Designing a minibinder against an S-layer homology domain

The site on this S-layer homology domain-containing protein from Eubacteriales mixes greasy and charged chemistry. Its helices expose tyrosines, leucines and a valine beside arginines and an acidic tail, so a binder must bury hydrophobic surface without stranding polar groups. All structures and binding effects here are computed, and none has been measured.

Target sequence: MKWGTRMTAAALALTLAVSSAPAKAYSLPYGDVNDQYWAYLDILYSSQWGLLQGREDGNFHPEDTLTRAEFVSILARVGNVQLSRYPGSDFQDVAESAWYAQAVNWAHRMGVASGVGNGCFDPNGAVTREQMATMSYQFLKSMGITYGNDNTALPYSDADSISDWALDAVKAMYTSKLLTGREDGTFDPFAPTSRAEAAAMARRLYVNLDD

Starting binder, 71 residues: MKKEEEREKALKELEELKKKISKEKFKEIVEYLKEKNPNYGKIFKVDFETGEIKGSAKFIMWLILSIIVLN

Modelled complex:
Amino acid sequence: MKWGTRMTAAALALTLAVSSAPAKAYSLPYGDVNDQYWAYLDILYSSQWGLLQGREDGNFHPEDTLTRAEFVSILARVGNVQLSRYPGSDFQDVAESAWYAQAVNWAHRMGVASGVGNGCFDPNGAVTREQMATMSYQFLKSMGITYGNDNTALPYSDADSISDWALDAVKAMYTSKLLTGREDGTFDPFAPTSRAEAAAMARRLYVNLDD
Amino acid sequence: MKKEEEREKALKELEELKKKISKEKFKEIVEYLKEKNPNYGKIFKVDFETGEIKGSAKFIMWLILSIIVLN
Repeated sequence: MKWGTRMTAAALALTLAVSSAPAKAYSLPYGDVNDQYWAYLDILYSSQWGLLQGREDGNFHPEDTLTRAEFVSILARVGNVQLSRYPGSDFQDVAESAWYAQAVNWAHRMGVASGVGNGCFDPNGAVTREQMATMSYQFLKSMGITYGNDNTALPYSDADSISDWALDAVKAMYTSKLLTGREDGTFDPFAPTSRAEAAAMARRLYVNLDD
Repeated sequence: MKKEEEREKALKELEELKKKISKEKFKEIVEYLKEKNPNYGKIFKVDFETGEIKGSAKFIMWLILSIIVLN
């Protein structure tokens, strides 16, 4: 059963059991993520704090892509959002009974995420990298944190392909060092976001939130 | 309260880990974290002169995990 919608800081202790003293339990239980994987430390941290979790097969699947619903649900966990305050269904393609329905409602009502038009959210669609950057930026704003983006030149060879609606967010997230490009020098705005990339973003957001 | 208790536990663990690495390696890891965290100096900081650590349990935990993985 899903534990994301009822997960709070207190409820997290039930899933992690170890609390904040991790020195003796630092290895990940996932066979598909070793300590040389580029996101190993991000995945370890995100798992330790219940921001992301493994699949039923006992693996993490770091290269799998995320859905839009999954990503807003991760952001809700990072923000320790009380999802029970967001009942109903704001979008015609989001059933009220769906496990992600309250997170989608929260994201919409707080300005964290927009629909895709025609009253739809596209909850099972892949979240693109520029959408991930935009939702993360808007999430920080919803938490009272705003980073400037003025006159920032992006270093990416494909910067001109970033959608106009995402450009301010990508610039702000780059300037704040919460967003990194790919090793080949691109941002790749339309690519699906991997689970590893989401774990890195979740860690960056969470560590940088004020306690 | 709970947050301060968590921070104290994390600091104690960090002090034990610091005994197991060189001062040079510890500084190298902190510089890595400084580069990865835009709020370094504002919300969290490591003072190499005094050994003082400013930061929440979240930051101290990140430092501990980084020492274990990068050392």

Each variant is compared with the baseline, the best design up to that point. Mutated positions belong to the binder, and the residues they contact belong to the target.

1. The first variant changes lysine 2 to arginine, glutamate 6 to aspartate, asparagine 39 to phenylalanine and serine 66 to threonine. Asn39 hydrogen-bonds to Tyr147 and Asn208, Ser66 grazes Leu41, and the others lack steady contacts. Predicted binding is weaker, with no reliable pose. Phenylalanine cannot make those hydrogen bonds, though any of the mutations could contribute.

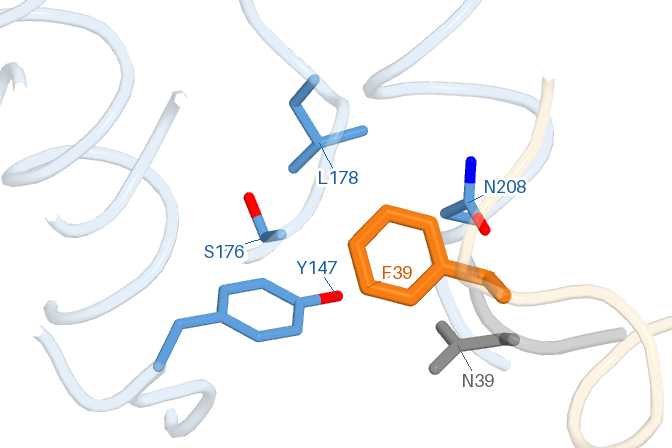
Asparagine 39 to phenylalanine, overlaid on the baseline pose, with the old side chain gray, the new one orange and target Tyr147 and Asn208 blue. In every panel, a dashed line is a polar contact in that particular model; the text follows the consensus of the predictions, so the two can differ.

2. Next come serine 56 to asparagine, lysine 58 to arginine and tryptophan 62 to phenylalanine. Ser56 brushes Asp211, Lys58 lies against Tyr206 and Asp211 with its backbone bonded to Tyr45, and Trp62 covers Leu41, Tyr45 and Arg203. Computed binding goes up, making this the baseline. In a shifted pose, Phe62 keeps the same partners, while Asn56 hydrogen-bonds to the backbone of Val207 and Leu209, and Arg58 to that of Tyr206. These added bonds plausibly help, although no mutation is isolated.

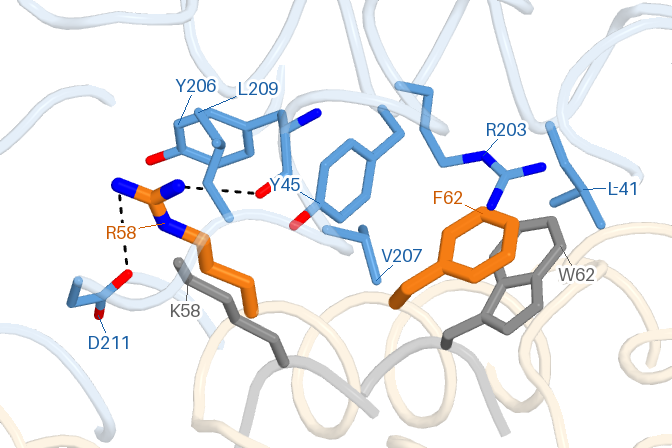
Lysine 58 to arginine and tryptophan 62 to phenylalanine, with target Leu41, Tyr45, Arg203 and Tyr206.

3. Leucine 70 to lysine replaces a third-helix residue that lightly touches Leu41. Predicted binding is much weaker, and the binder finds no convincing placement. A charge is probably costly beside this hydrophobic surface.

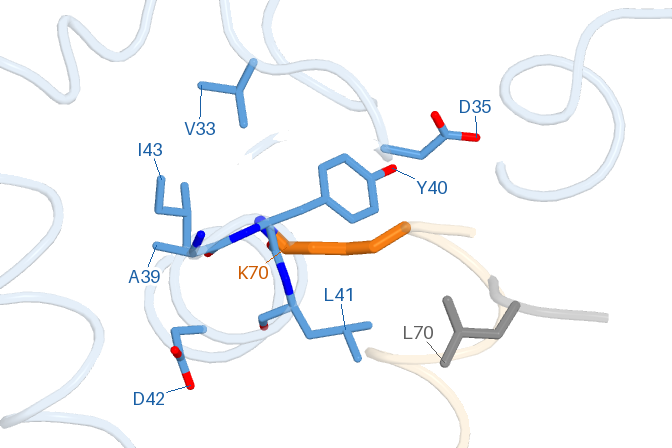
Leucine 70 to lysine, overlaid on the baseline pose near target Tyr40 and Leu41.

4. This variant combines lysine 3 to arginine, proline 38 to aspartate and serine 66 to tryptophan. Lys3 hydrogen-bonds to the Asp211 backbone, Pro38 rests on Lys177 and Leu178, and Ser66 skims Leu41. The set is predicted to impair binding and leaves the pose uncertain. Lost proline packing or crowding by tryptophan could be responsible.

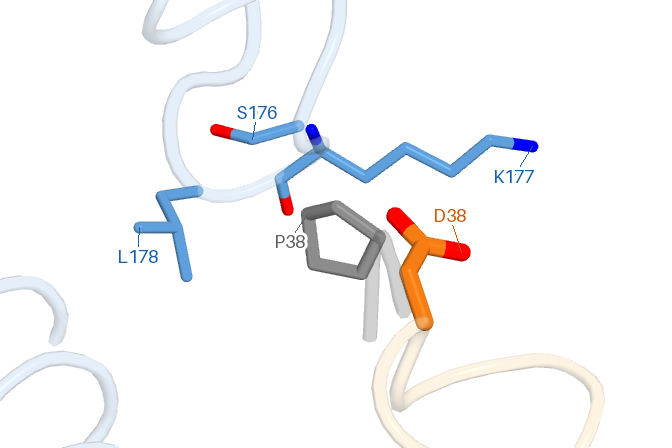
Proline 38 to aspartate, with target Ser176, Lys177 and Leu178.

5. Glutamate 6 to aspartate and leucine 33 to phenylalanine accompany proline 38 to lysine and arginine 58 to asparagine. Glu6 has no steady partner and Leu33 grazes Leu41, whereas Pro38 sits on Lys177 and Leu178, and Arg58 engages Tyr45, Tyr206 and Val207. Computed binding goes down sharply, without a dependable pose. Disturbing two well-connected positions together is the likeliest cause.

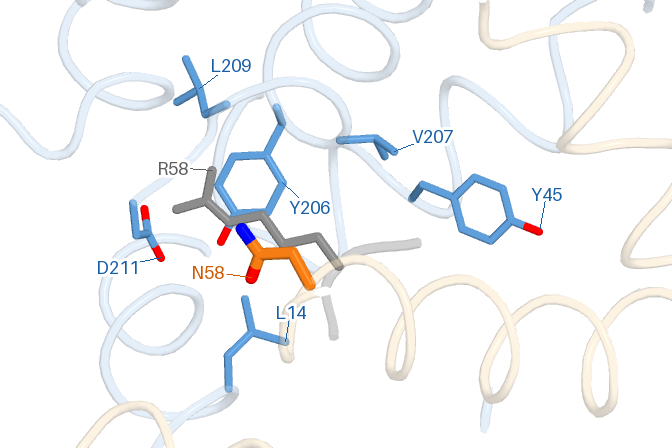
Arginine 58 to asparagine, with target Tyr45, Tyr206 and Val207.

6. Three loop positions change: asparagine 39 to arginine, phenylalanine 44 to lysine and asparagine 71 to proline. Asn39 bonds to Tyr147 and Asn208, Phe44 leans on Val207 and Asn208, and Asn71 has no regular contact. Predicted binding is far weaker, and no clear pose emerges. Two new positive charges may fit poorly against these neutral partners.

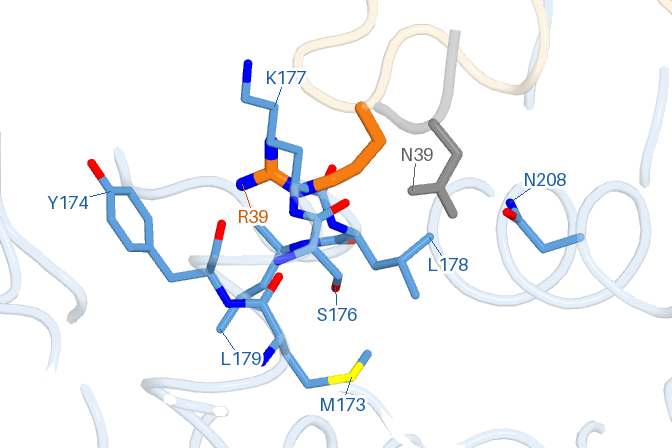
Asparagine 39 to arginine, overlaid on the baseline pose near target Lys177, Leu178 and Asn208.

7. Isoleucine 43 to leucine moves a branch point in a loop residue that just reaches Asn208. This is predicted to improve binding and is carried forward. Leucine touches Asn208 just as lightly, but the pose shifts and binder Ile68 gains packing on Tyr26. The local contacts do not explain the gain.

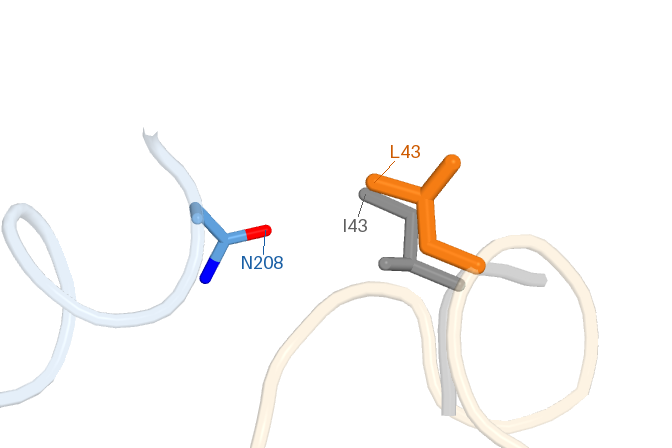
Isoleucine 43 to leucine, with target Asn208.

8. The third helix takes phenylalanine 59 to tyrosine, methionine 61 to asparagine, leucine 65 to phenylalanine and serine 66 to threonine. Phe59 brushes Val207, Met61 lies on Trp49, Leu65 covers Leu44 and Tyr45, and Ser66 grazes Leu41. Computed binding goes down. Phe65 spreads toward Tyr26, Gln48 and Trp49, and Tyr59 and Thr66 pack more closely, but Asn61 loses contact. Binder Lys36 and Asn39 also lose bonds to Arg203 and Asn208, so the added bulk may displace the binder.

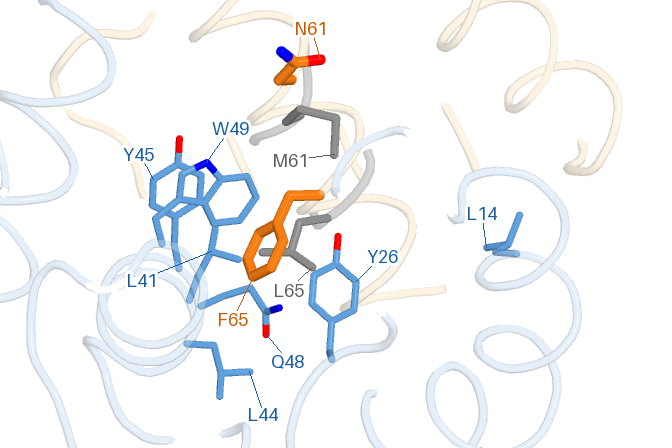
Leucine 65 to phenylalanine and methionine 61 to asparagine, with target Tyr26, Leu44, Tyr45 and Trp49.

9. Here the mutations are glutamate 13 to isoleucine, proline 38 to glutamine and valine 69 to tyrosine. Glu13 has no steady partner, Pro38 nestles against Lys177, Leu178 and Arg204, and Val69 against Tyr40 and Leu41. Predicted binding is weaker. Ile13 finds Ala10, Ala13 and Leu14, Tyr69 moves to Tyr26, Ser27 and Leu44, and Gln38 only skims Arg203. The new packing apparently cannot replace the old.

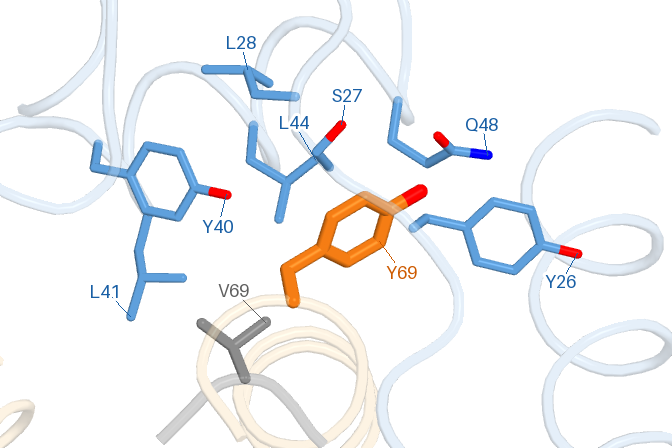
Valine 69 to tyrosine, with target Tyr26, Tyr40, Leu41 and Leu44.

10. Serine 66 to threonine now appears alone, adding a methyl group where serine grazes Leu41. Computed binding drops steeply. Thr66 gains a hydrogen bond to Tyr45, but the pose shifts, binder Asn37 lets go of Arg203, and binder Pro38 leaves Lys177 and Arg204. Extra bulk here seems to cost contacts elsewhere, which may also have hurt variants 1, 4 and 8.

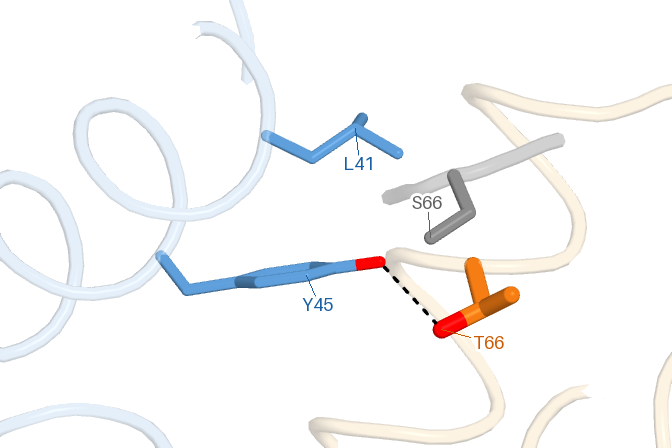
Serine 66 to threonine, with target Leu41 and Tyr45.

11. Asparagine 56 to arginine alters a loop residue that hydrogen-bonds to the Val207 backbone. Predicted binding is much weaker, with no trustworthy pose. Despite the acidic tail nearby, arginine is probably too long to reproduce this close bond.

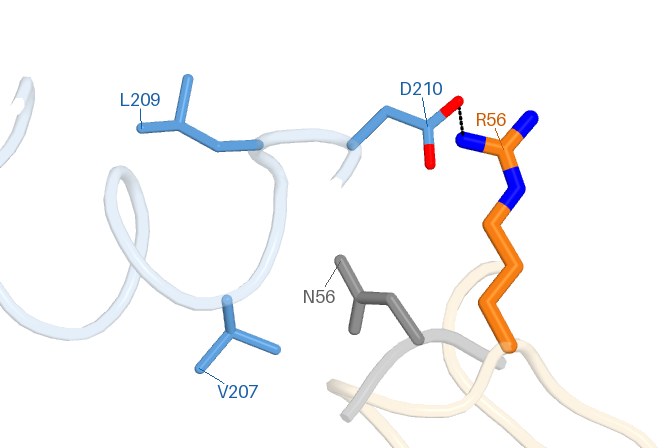
Asparagine 56 to arginine, with target Val207, Leu209 and Asp210.

12. Proline 38 to arginine removes the ring that rests on Lys177, Leu178 and Arg204. It is predicted to impair binding. Arg38 only brushes Lys177 and Thr180, and binder Lys36 and Asn39 lose their bonds to Arg203 and Asn208. Proline likely supplies both compact packing and a rigid loop.

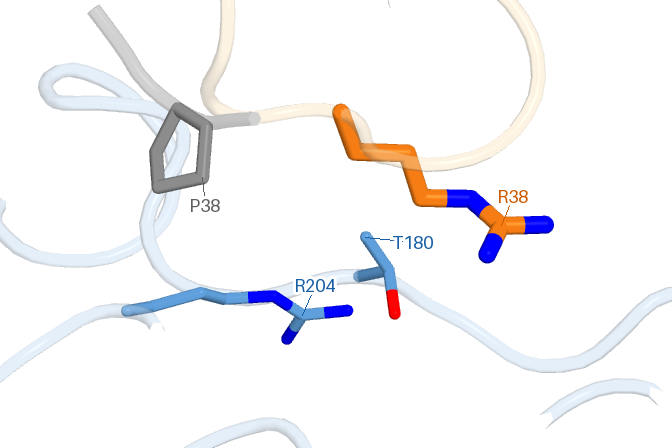
Proline 38 to arginine, with the old binder overlaid on the new pose near target Thr180 and Arg204.

13. Lysine 3 to arginine joins lysine 36 to glutamate and proline 38 to glutamate. Lys3 pairs with Asp210, the Lys36 backbone bonds to Arg203, and Pro38 lies on Lys177, Leu178 and Arg204. Computed binding goes far down, and the pose is unresolved. Acidic and basic replacements at position 38 have both fared poorly, suggesting that shape matters more than charge.

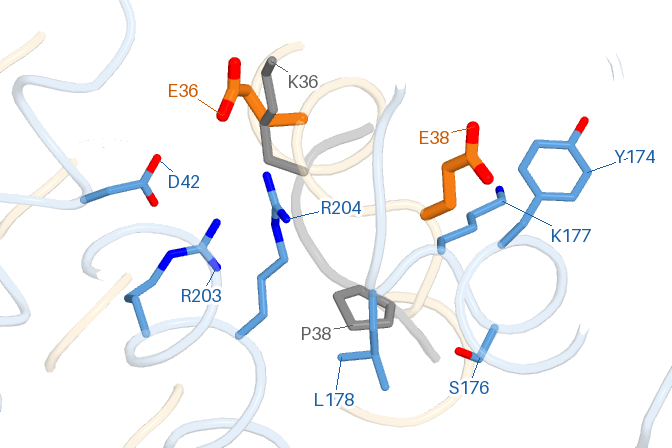
Proline 38 to glutamate and lysine 36 to glutamate, overlaid on the baseline pose near target Lys177, Arg203 and Arg204.

14. This variant carries glutamate 13 to phenylalanine, asparagine 37 to serine, arginine 58 to alanine and leucine 70 to tyrosine. Glu13 lacks a partner, Asn37 bonds to Arg203, Arg58 grips Tyr45, Tyr206, Val207 and Asp211, and Leu70 meets Leu41. Predicted binding is weaker. Phe13 grazes Ala13 and Tyr70 keeps Leu41, but Ser37 loses contact. Ala58 retains its packing and backbone bond, yet gives up the Tyr206 hydrogen bond and Asp211 salt bridge. These polar losses probably matter most.

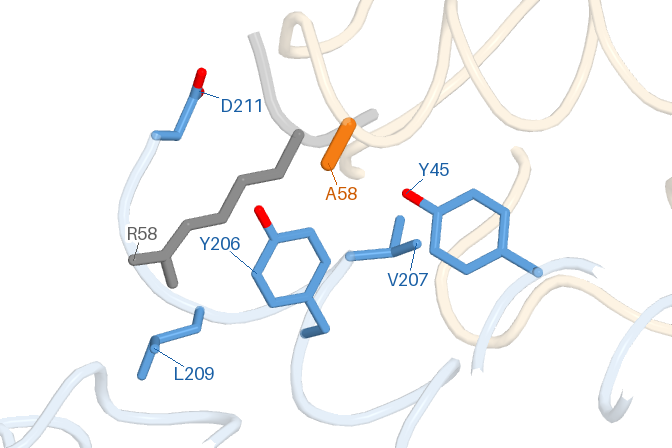
Arginine 58 to alanine, with target Tyr45, Tyr206, Val207 and Asp211.

15. Arginine 58 to isoleucine changes only the residue linking Tyr45 to Tyr206, Val207 and Asp211. This is predicted to impair binding severely, leaving no credible pose. Isoleucine lacks arginine's polar tip, and its branching may fit the helix worse than alanine does.

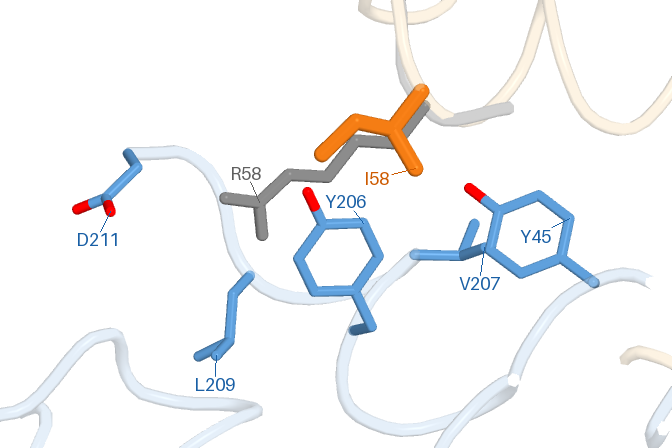
Arginine 58 to isoleucine, overlaid on the baseline pose near target Tyr45, Tyr206 and Asp211.

16. Glutamate 6 to lysine and asparagine 37 to aspartate join phenylalanine 59 to tyrosine and methionine 61 to asparagine. Glu6 has no steady contact, Asn37 bonds to Arg203, Phe59 brushes Val207, and Met61 rests on Trp49. Predicted binding is stronger, giving a new baseline. Lys6 and Asp37 form salt bridges with Asp211 and Arg203, while Tyr59 settles on Val207 and Asn61 on Trp49. As the pose shifts, binder Asn39 loses its bond to Asn208. Charge pairing is a plausible source of the gain, though the contributions cannot be separated.

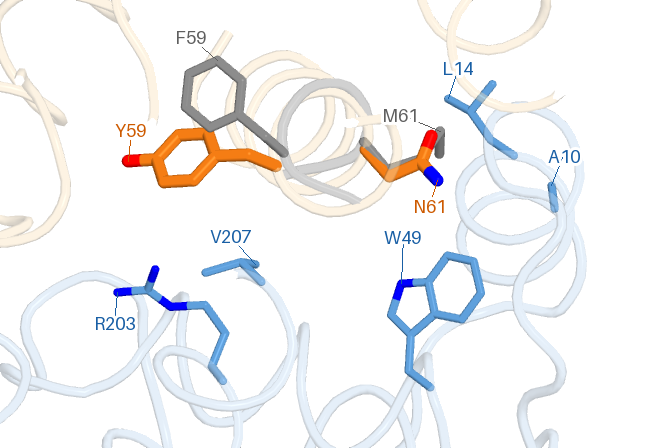
Methionine 61 to asparagine and phenylalanine 59 to tyrosine, with target Trp49 and Val207.

17. Asparagine 39 to glutamine lengthens a side chain that now lies against Arg204. Computed binding goes up, and the mutation is kept. Gln39 hydrogen-bonds to Asn208 and the Ser176 backbone while packing on Lys177 and Leu178. The extra methylene probably brings the amide within reach of both bonding partners.

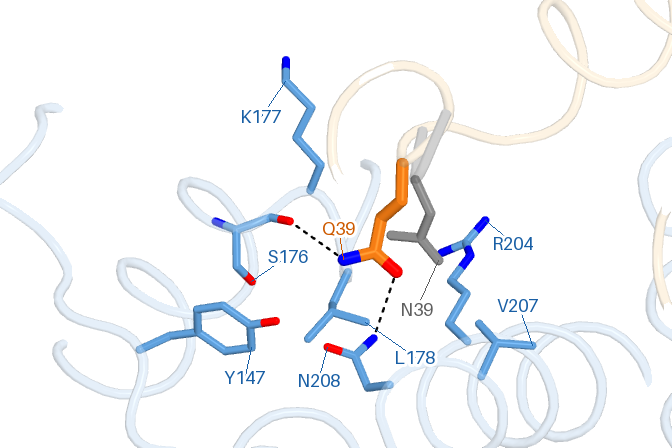
Asparagine 39 to glutamine, with target Ser176, Lys177, Leu178 and Asn208.

18. Lysine 3 to arginine comes with isoleucine 64 to threonine, leucine 65 to isoleucine and valine 69 to leucine. Lys3 touches Asp210, Ile64 has no steady partner, Leu65 covers Leu44 and Tyr45, and Val69 meets Tyr26, Tyr40 and Leu44. Predicted binding is weaker. Arg3 gains a salt bridge to Asp210 and Thr64 grazes Val18, but Ile65 loses Leu44, and Leu69 trades both tyrosines for Leu41. Poorer hydrophobic fit seems to outweigh the new ion pair.

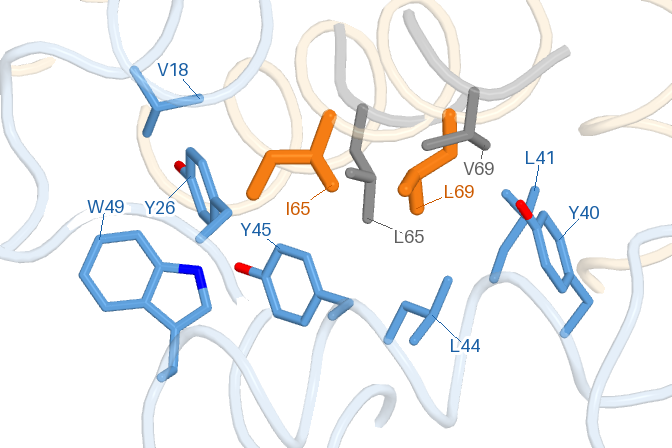
Leucine 65 to isoleucine and valine 69 to leucine, with target Tyr26, Tyr40, Leu44 and Tyr45.

The best design is variant 17, which includes the mutations from variants 2, 7 and 16. Its predicted binding is far stronger than that of the starting binder, and its interface is modelled with confidence.

Final sequence: MKKEEKREKALKELEELKKKISKEKFKEIVEYLKEKDPQYGKLFKVDFETGEIKGNARYINFLILSIIVLN

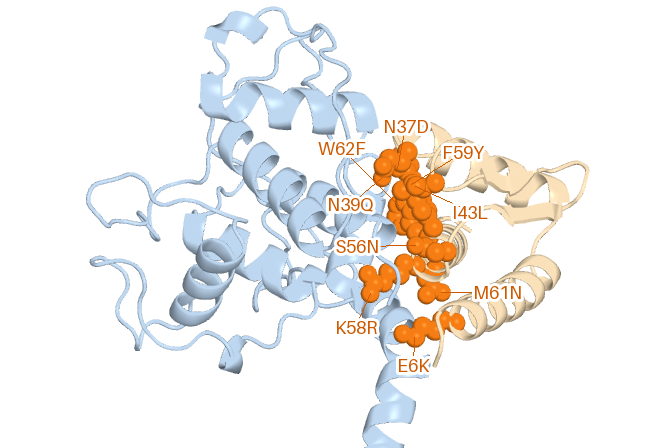
The final complex, with the target pale blue, the binder pale orange and side chains that differ from the start as orange spheres.

The predictions favor a closely fitted hydrophobic helix with polar anchors around it. Binder Phe62, Leu65, Ile68, Val69 and Leu70 cover the target's Tyr26, Tyr40, Leu41, Leu44 and Tyr45, with a small serine at binder position 66. At the target's tail, they favor binder Arg58 and the short amide of Asn56 for backbone hydrogen bonds, with Arg58 and Lys6 near target Asp211. In the binder's loop, they favor an acid at 37 facing target Arg203, proline at 38, and glutamine at 39 bridging target Ser176 and Asn208.

The clearest things to avoid in the binder are lysine at 70, extra bulk at 66, arginine at 56, and replacing Pro38 or Arg58. A new contact is a poor guide on its own, since several variants gain one, lose others, and end up with weaker predicted binding.